# A minibinder against the immunity protein Imm1

The starting design is a 74-residue, three-helix minibinder that lays its second and third helices against strands and loops of Imm1, an immunity protein from Actinopolymorpha. All structures and binding effects here are computed and would need experiments to confirm them.

Target sequence, possibly a single domain: MSTSVCRRPFVLDDDADEVAVIAAHEEGLRVLRGALRRVWVDVITDLPWPAQVQGAVRALGQLAERRHCGQVDIEVDVDDDEQFELVVAVSPFTIGVEGRSETDEEIYSASDNGRGLWLALTPAEEADFRRRLTERGAEPNAVTYQPPRRRR

Starting binder sequence: MRFGYEDMTPEEIREEIDRKAEEARKLIEENVKSPEIRELLFLVVDKHQQKAYERGYGNPSFDGFFELFKRMGQ

Predicted structure:
């Protein structure tokens, strides 16, 4: 029985261009999909969403209505391909996505209309993630290891 | 890196998180008229403020409200 998973935190660089931002969100979710157990997304449908994601926003709003939940913390079924792809689509533009592992550790966090991206990757996931980013044309340093804070 | 905060004490980091969260709440109050939408956005700020405390400084999620309102002006 494995009692631990060695994960390191990574963050999106403040200066990442739009290609890198979108790639990091989408490929981060795809790399982590096997480890994600629960995913929530914040989709306040009346906010000004970019045109390219308005369809996904409407679909998530309809899901929230069917589940009788508010527009903050809309839970999606990670194992449902359609629902997962809706989150992949909106993550670069949302004010909140949270993904937790089977051990209830947060391993994916998106915020700040795409500029806030934090993900916790195993070494294997990191290698896969970086390969995927390279294939998408993202700058190599668009996502970097978040060093531990120094004690004072 | 997003921040040059490696020299900040834990107290200074918490104060910066609080300042950013309050700035976001102020922007929400100034730019969002619907009470229902305001309350939803306040929940999001509260949630991210708590996450920032748990993780320490390095990924505060409050600057997105500035970007959101910038998009409203496009």
């Amino acid at each position: 029985m494995s009692t631990s998973v060695c994960r390191r935190p990574f963050v999106l660089d403040d200066d990442a261009d739009e290609v890198a931002v979108i790639a990091a969100h989408e490929e981060g979710l795809r790399v982590l999909r096997g480890a994600l157990r629960r995913v929530w997304v914040d989709v306040i449908t009346d906010l000004p969403w970019p045109a390219q994601v308005q369809g996904a926003v409407r679909a998530l709003g309809q899901l929230a209505e069917r589940r009788h939940c508010g527009q903050v913390d809309i839970e999606v079924d990670v194992d449902d391909d359609e629902q997962f792809e809706l989150v992949v689509a909106v993550s670069p533009f949302t004010i909140g996505v949270e993904g937790r592992s089977e051990t209830d550790e947060e391993i994916y966090s998106a915020s700040d209309n795409g500029r806030g991206l934090w993900l916790a990757l195993t070494p294997a996931e990191e290698a896969d993630f970086r390969r995927r980013l390279t294939e998408r044309g993202a700058e190599p340093n668009a996502v970097t290891y978040q060093p531990p804070r120094r004690r004072r | 890196m997003r921040f040059g905060y490696e020299d900040m004490t834990p107290e200074e980091i918490r104060e910066e998180i609080d300042r950013k969260a309050e700035e976001a709440r102020k922007l929400i109050e100034e730019n969002v008229k619907s009470p229902e939408i305001r309350e939803l956005l306040f929940l999001v700020v509260d949630k991210h403020q708590q996450k920032a405390y748990e993780r320490g400084y390095g990924n505060p999620s409050f600057d997105g409200f500035f970007e959101l309102f910038k998009r409203m002006g496009q």

On helix 2, Leu40, Leu41 and Val44 cover a nonpolar patch made of target Ile44, Leu47, Val72 and Ile95, while the binder's Lys47, Lys51 and Arg55 pair with acidic side chains. Helix 3 lies along target Pro48, Asp112 and Asn113, and helix 1 touches target Arg149. Each mutant is made from, and compared with, the best design so far, called the parent sequence.

## Helix 2 and the target's basic tail

V44I enlarges a helix 2 valine that rests on target Val72 and Ile95. For this mutant, predicted affinity holds steady, and the parent sequence is unchanged. Isoleucine keeps both contacts and reaches target Asp42, but extra hydrocarbon probably offers little to a carboxylate.

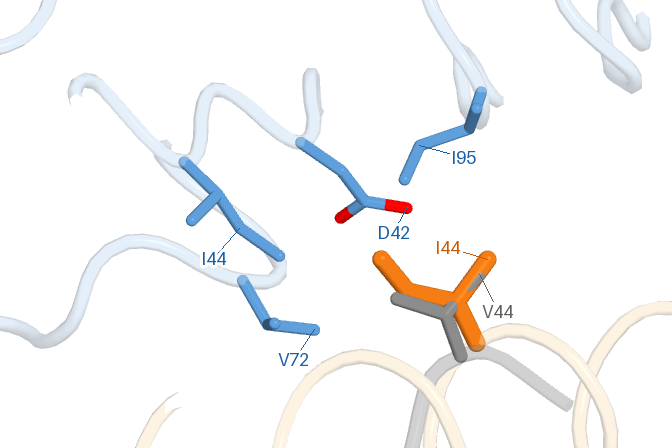
V44I, with the old side chain in gray, the new one in orange, and target Asp42, Ile44, Val72 and Ile95 in blue. The close-ups each come from a single predicted structure, whose polar contacts are dashed; the text follows the consensus of the predictions, so the two can differ.

P10D replaces a helix 1 proline that has no steady contact with the target. Predicted binding improves, and this mutant becomes the parent sequence. Asp10 forms salt bridges with target Arg149 and Arg152, plus a backbone hydrogen bond to Arg152. A negative charge plausibly helps secure this arginine-rich tail.

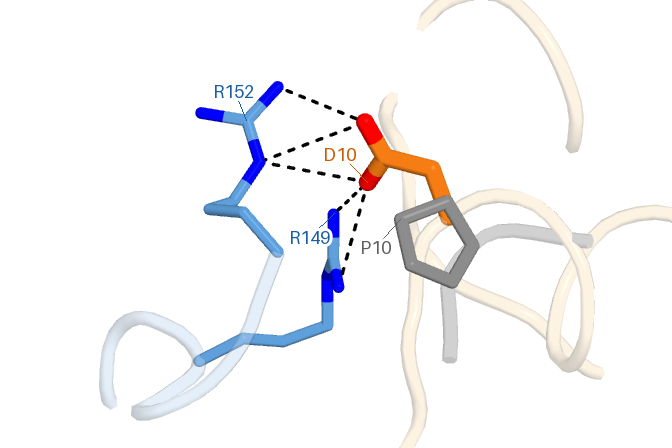
P10D beside target Arg149 and Arg152.

## Helices 2 and 3

V44K/F65L/L68E changes the valine on target Val72 and Ile95, a phenylalanine on target Ile95, and a leucine now only grazing target Pro48 and Asn113. In this binder, the combination boosts predicted binding and is carried forward. Lys44 keeps the valine's packing and adds salt bridges to target Asp42 and Asp73. Leu65 spreads over target Leu47, Pro48, Ile95 and Asn113, and Glu68 meets Pro48. Lysine's long stem and charged tip seem suited to a nonpolar patch edged with acids, though no single mutation can be credited.

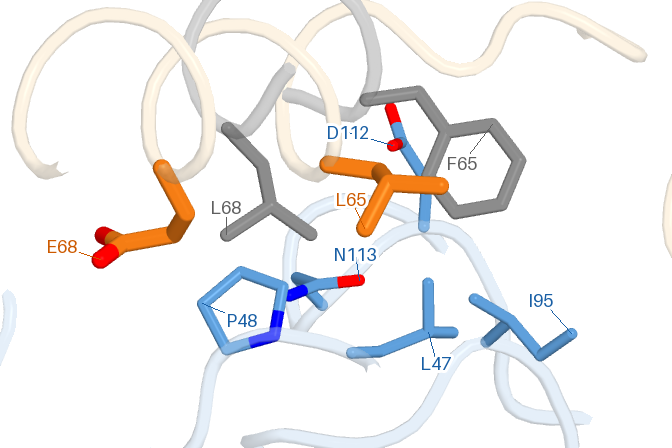
F65L and L68E among target Leu47, Pro48, Ile95, Asp112 and Asn113.

D63S alters a helix 3 aspartate whose backbone hydrogen-bonds to target Asp112. Introduced into the parent sequence, it produces a loss in predicted binding and is dropped. Serine keeps that bond and adds another to Asp112, so the local contacts do not explain the loss. Aspartate may help stabilize the start of the helix.

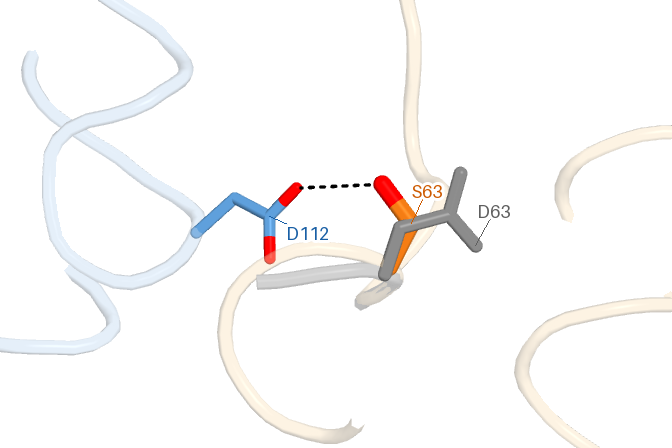
D63S next to target Asp112.

E54M/R55P/F69Y replaces a glutamate that brushes target Arg149, an arginine engaging target Glu106, Ser109, Trp118 and Gln146, and a phenylalanine on target Leu47 and Pro48. Once these mutations are made, the binder is expected to grip far more loosely, and none is kept. The pose shifts, Pro55 loses all the arginine's partners, and Met54 finds none, while Tyr69 packs as phenylalanine did. Proline distorting helix 2 is a likely contributor, though it is not tested alone.

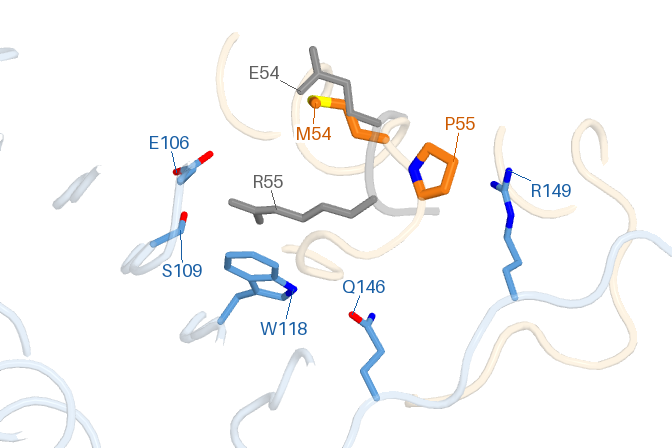
R55P and E54M with target Glu106, Ser109, Trp118, Gln146 and Arg149.

F69I removes the aromatic ring lying on target Leu47 and Pro48. Computed affinity stays about level, so Phe69 remains. Isoleucine retains only the Pro48 contact, suggesting that the ring's reach to Leu47 is dispensable.

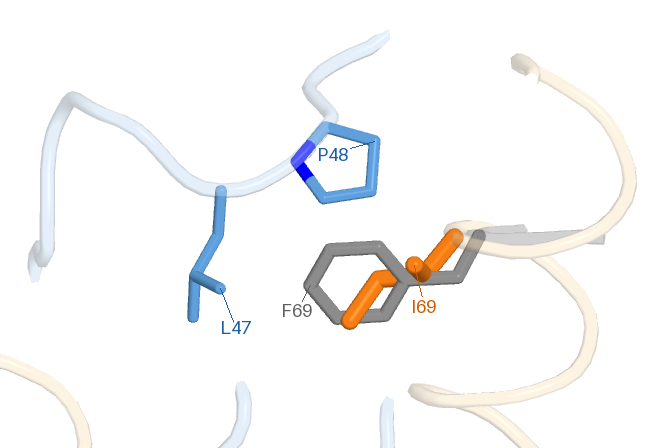
F69I beside target Leu47 and Pro48.

K51H/F62Y/E68D changes a lysine paired with target Glu98 and Glu106, a loop phenylalanine on target Ile95, and the glutamate on target Pro48. Modelled binding deteriorates sharply, and the parent sequence stands. His51 trades two salt bridges for a hydrogen bond to target Glu106, Tyr62 leaves Ile95, and Asp68 adds a hydrogen bond to target Asn113. Lost charge pairing and lost loop packing could both contribute.

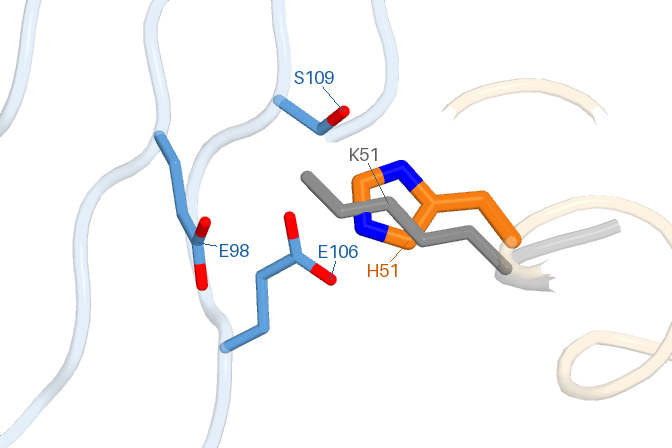
K51H with target Glu98, Glu106 and Ser109.

E68L returns the glutamate on target Pro48 to the starting leucine. In this binder, the mutation boosts computed binding and joins the parent sequence. Leu68 nestles against target Pro48, Ile95 and Asn113, a largely nonpolar site that probably prefers hydrocarbon to charge. The earlier gain from V44K/F65L/L68E therefore likely comes from one or both of the other two mutations.

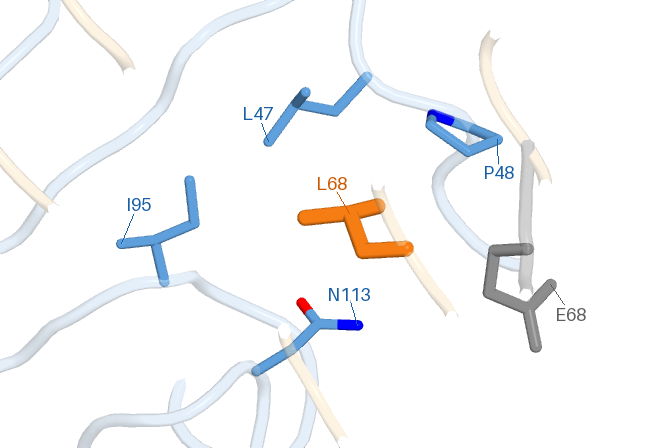
E68L near target Leu47, Pro48, Ile95 and Asn113, with the old binder laid onto the new pose.

## Around target Ile95 and Pro48

L41D puts an acid in place of a helix 2 leucine that lightly touches target Ile44, Leu47 and Ile95. Introduced into the parent sequence, it produces a large predicted loss and is discarded. The mutant cannot be placed reliably on the target, so there are no new contacts to read. Burying a charge beside this patch is probably costly, and the binder's own fold may also suffer.

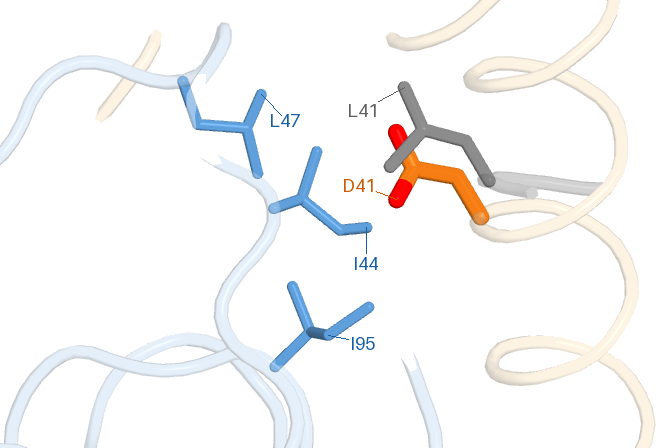
L41D with target Ile44, Leu47 and Ile95.

F62I changes the loop phenylalanine, which in this parent sequence only skims target Asp112. With it, the binder is predicted to hold the target much more loosely, so Phe62 stays. Isoleucine makes marginal contact with target Ile95 and Asp112, and the pose moves. The ring may shape the loop leading into helix 3, a role that target contacts would not reveal.

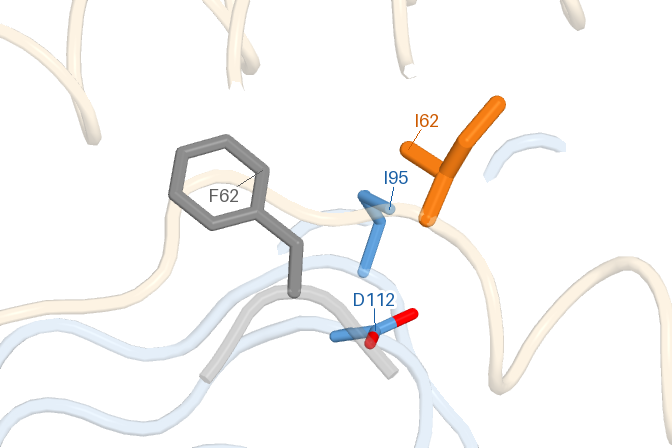
F62I near target Ile95 and Asp112, with the old binder superimposed on the new pose.

L68Y enlarges the leucine seated on target Pro48, Ile95 and Asn113. Predicted affinity declines steeply, and leucine is retained. Tyrosine keeps Pro48 but exchanges the other two for target Trp49 and Pro50 as the binder shifts. The ring seems too bulky for the leucine's site.

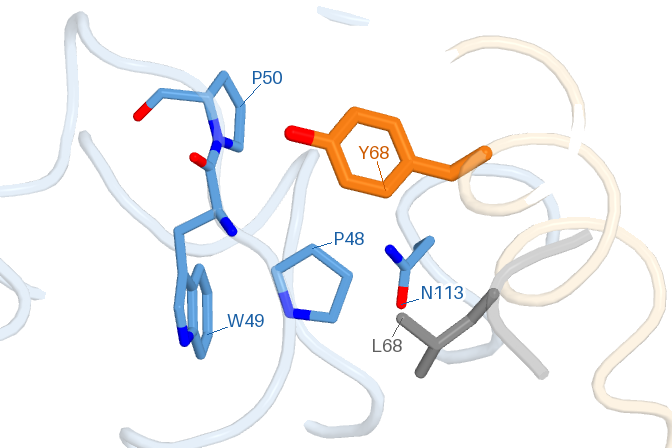
L68Y with target Pro48, Trp49, Pro50 and Asn113, the old binder overlaid on the new pose.

## The basic tail and its neighbours

D10P/G64S/L68Y combines that same leucine replacement with changes to the aspartate now engaging target Arg149, Arg151 and Arg152 and a glycine whose backbone bonds to target Asp112. Computed binding deteriorates, and the set is left behind. In a shifted pose, Pro10 touches the tail without salt bridges, Ser64 keeps the backbone bond, and Tyr68 contacts only target Pro48. The loss is milder than with L68Y alone, so these effects apparently do not simply add.

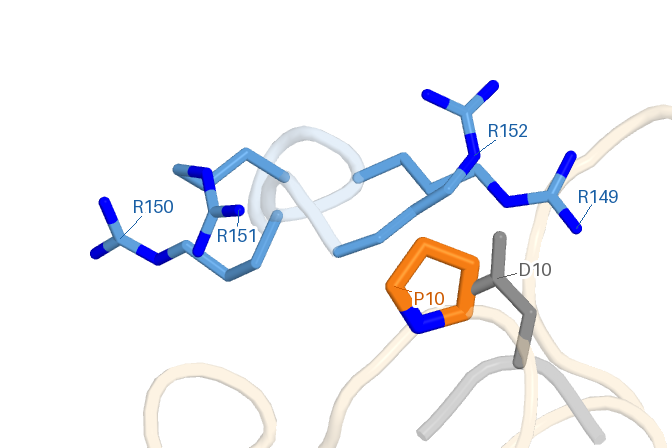
D10P alongside target Arg149, Arg150, Arg151 and Arg152.

M8Q replaces a loop methionine whose backbone hydrogen-bonds to target Arg149. The mutation does not appreciably alter predicted binding and is not adopted. Gln8 loses that bond and only brushes target Arg152, which suggests the bond contributes little.

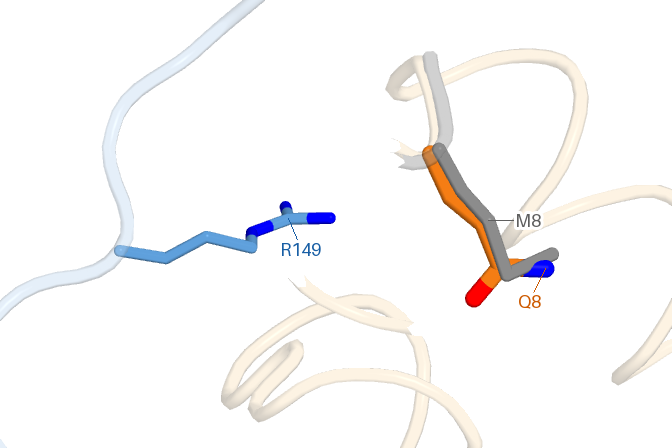
M8Q near target Arg149.

Y57F strips the hydroxyl from a loop tyrosine resting on target Gln146. In the parent sequence it produces no net change in modelled binding, and Tyr57 stays. Phenylalanine leans on target Arg149 instead, and binder Asp10 loses its salt bridge to target Arg151. The hydroxyl appears unnecessary.

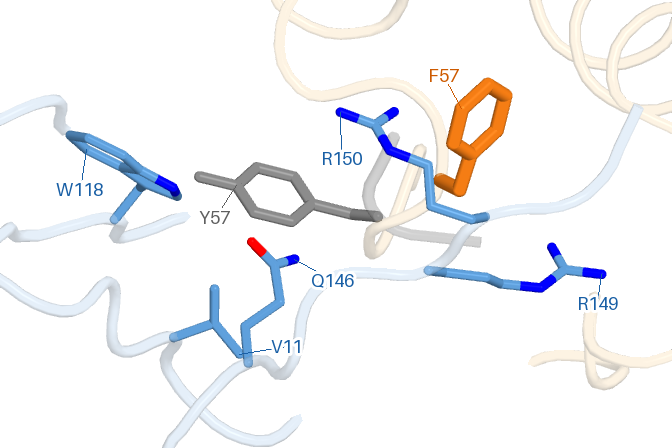
Y57F with target Val11, Trp118, Gln146, Arg149 and Arg150.

## The acidic surface and helix 3

K51Y/R55E/M72W replaces two basic residues paired with target Glu106, along with a methionine on target Leu47. The binder is expected to grip about as tightly as before, and the parent sequence is kept. Tyr51 and Glu55 make only glancing contacts, whereas Trp72 covers target Ile44, Asp46, Leu47 and Pro48 and hydrogen-bonds to Asp46. That packing may offset the lost salt bridges, or the bridges may be worth little.

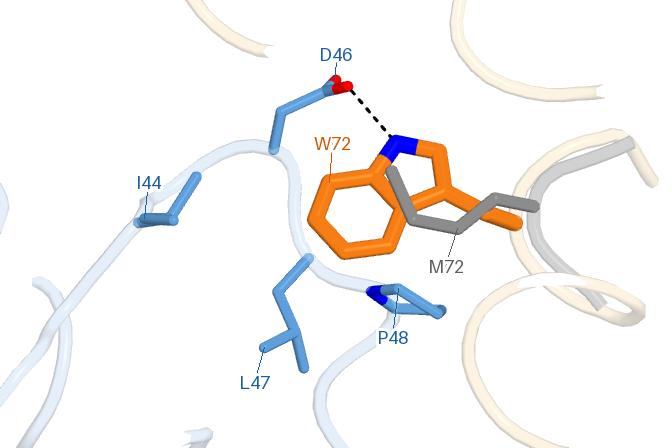
M72W beside target Ile44, Asp46, Leu47 and Pro48.

D10P/K44V/M72V removes the aspartate on the target's tail, the lysine bridging target Asp42 and Asp73, and the methionine on target Leu47. For this mutant, predicted affinity declines, and nothing is carried forward. Pro10 has no stable partner, Val44 retains only target Ile95, and binder Val72 meets target Pro48. Losing the Asp10 salt bridges fits the earlier P10D result, and losing those of Lys44 may add to the cost.

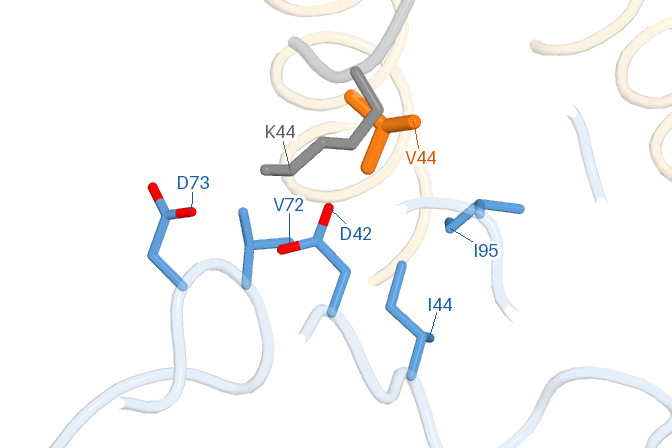
K44V among target Asp42, Ile44, Val72, Asp73 and Ile95.

D63A trims the helix 3 aspartate, now only in slight contact with target Asp112. Predicted binding worsens, so Asp63 remains. The alanine backbone hydrogen-bonds to Asp112, but the pose moves, and binder His48 and Ser61 lose hydrogen bonds to the target. As with serine, the missing carboxylate may matter for the binder's own structure.

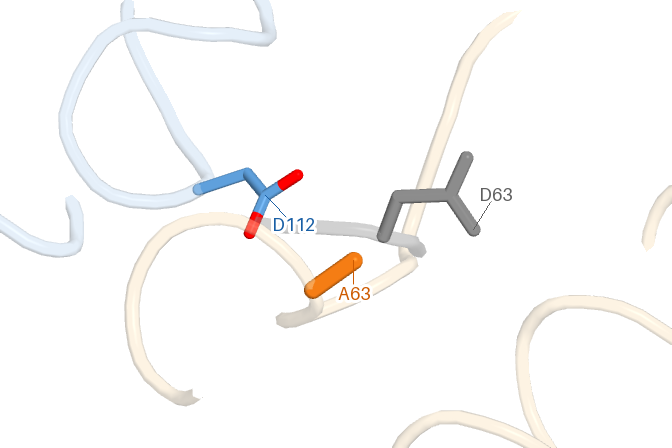
D63A next to target Asp112.

## The binder's N-terminal loop

E6Y replaces a glutamate whose backbone hydrogen-bonds to target Arg152. In this binder, it leaves computed binding essentially unaltered and is not kept. Tyrosine finds no lasting contact, so the position probably contributes little.

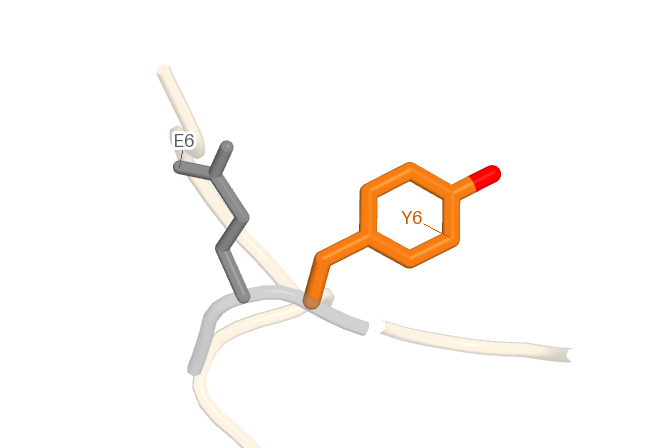
E6Y, with the old binder laid onto the new pose and no target residue close enough to draw.

T9Q lengthens a threonine that just reaches target Arg149. Introduced into the parent sequence, it produces no net predicted change, and Thr9 stays. Glutamine makes no consistent contact, as might be expected at the edge of the interface.

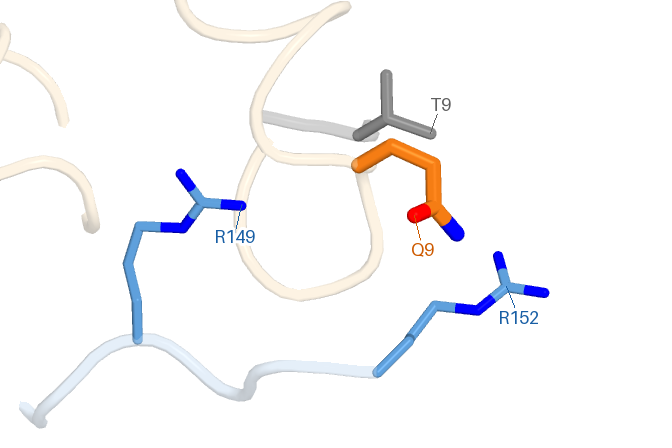
T9Q near target Arg149 and Arg152.

## What Imm1 wants from a binder

The best design carries P10D/V44K/F65L. It has a confidently modelled interface and is predicted to bind far better than the start.

Its sequence: MRFGYEDMTDEEIREEIDRKAEEARKLIEENVKSPEIRELLFLKVDKHQQKAYERGYGNPSFDGLFELFKRMGQ

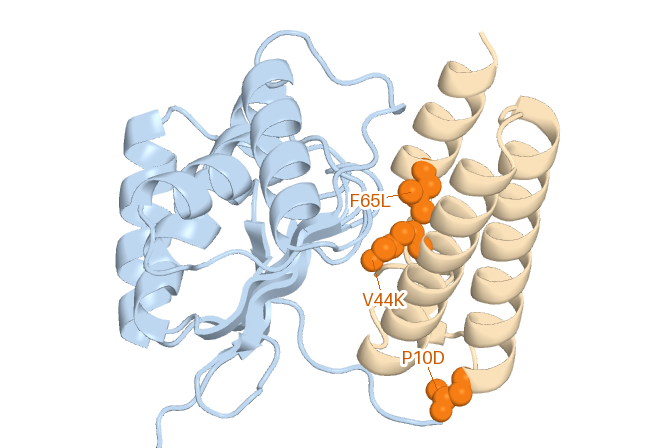
The whole final complex, with the target in pale blue, the binder in pale orange, and side chains that differ from the start as orange spheres.

The predictions favor a nonpolar centre flanked by complementary charges. An aspartate at binder position 10, facing the target's arginine-rich tail, has direct support from a single mutation. Lys44 and Lys47 meet the acidic group of target Asp42, Asp73 and Glu98, and Leu65 sits on target Ile95, though the benefit of Lys44 is never separated from that of Leu65. Binder Lys51 and Arg55 pair with target Glu106, but can be replaced without net predicted cost in a mutant that also carries Trp72.

In the centre, the predictions favor leucine at binder positions 41 and 68, with phenylalanine at 62 and aspartate at 63 leading into helix 3. Sparse target contact does not make a residue safe to change, as positions 41, 62 and 63 show. Binder positions 6, 8, 9, 57 and 69 tolerate the single substitutions tried. The changes to avoid are an acid at 41, glutamate or tyrosine at 68, isoleucine at 62, loss of the carboxylate at 63 and, less certainly, a proline at 55 in helix 2.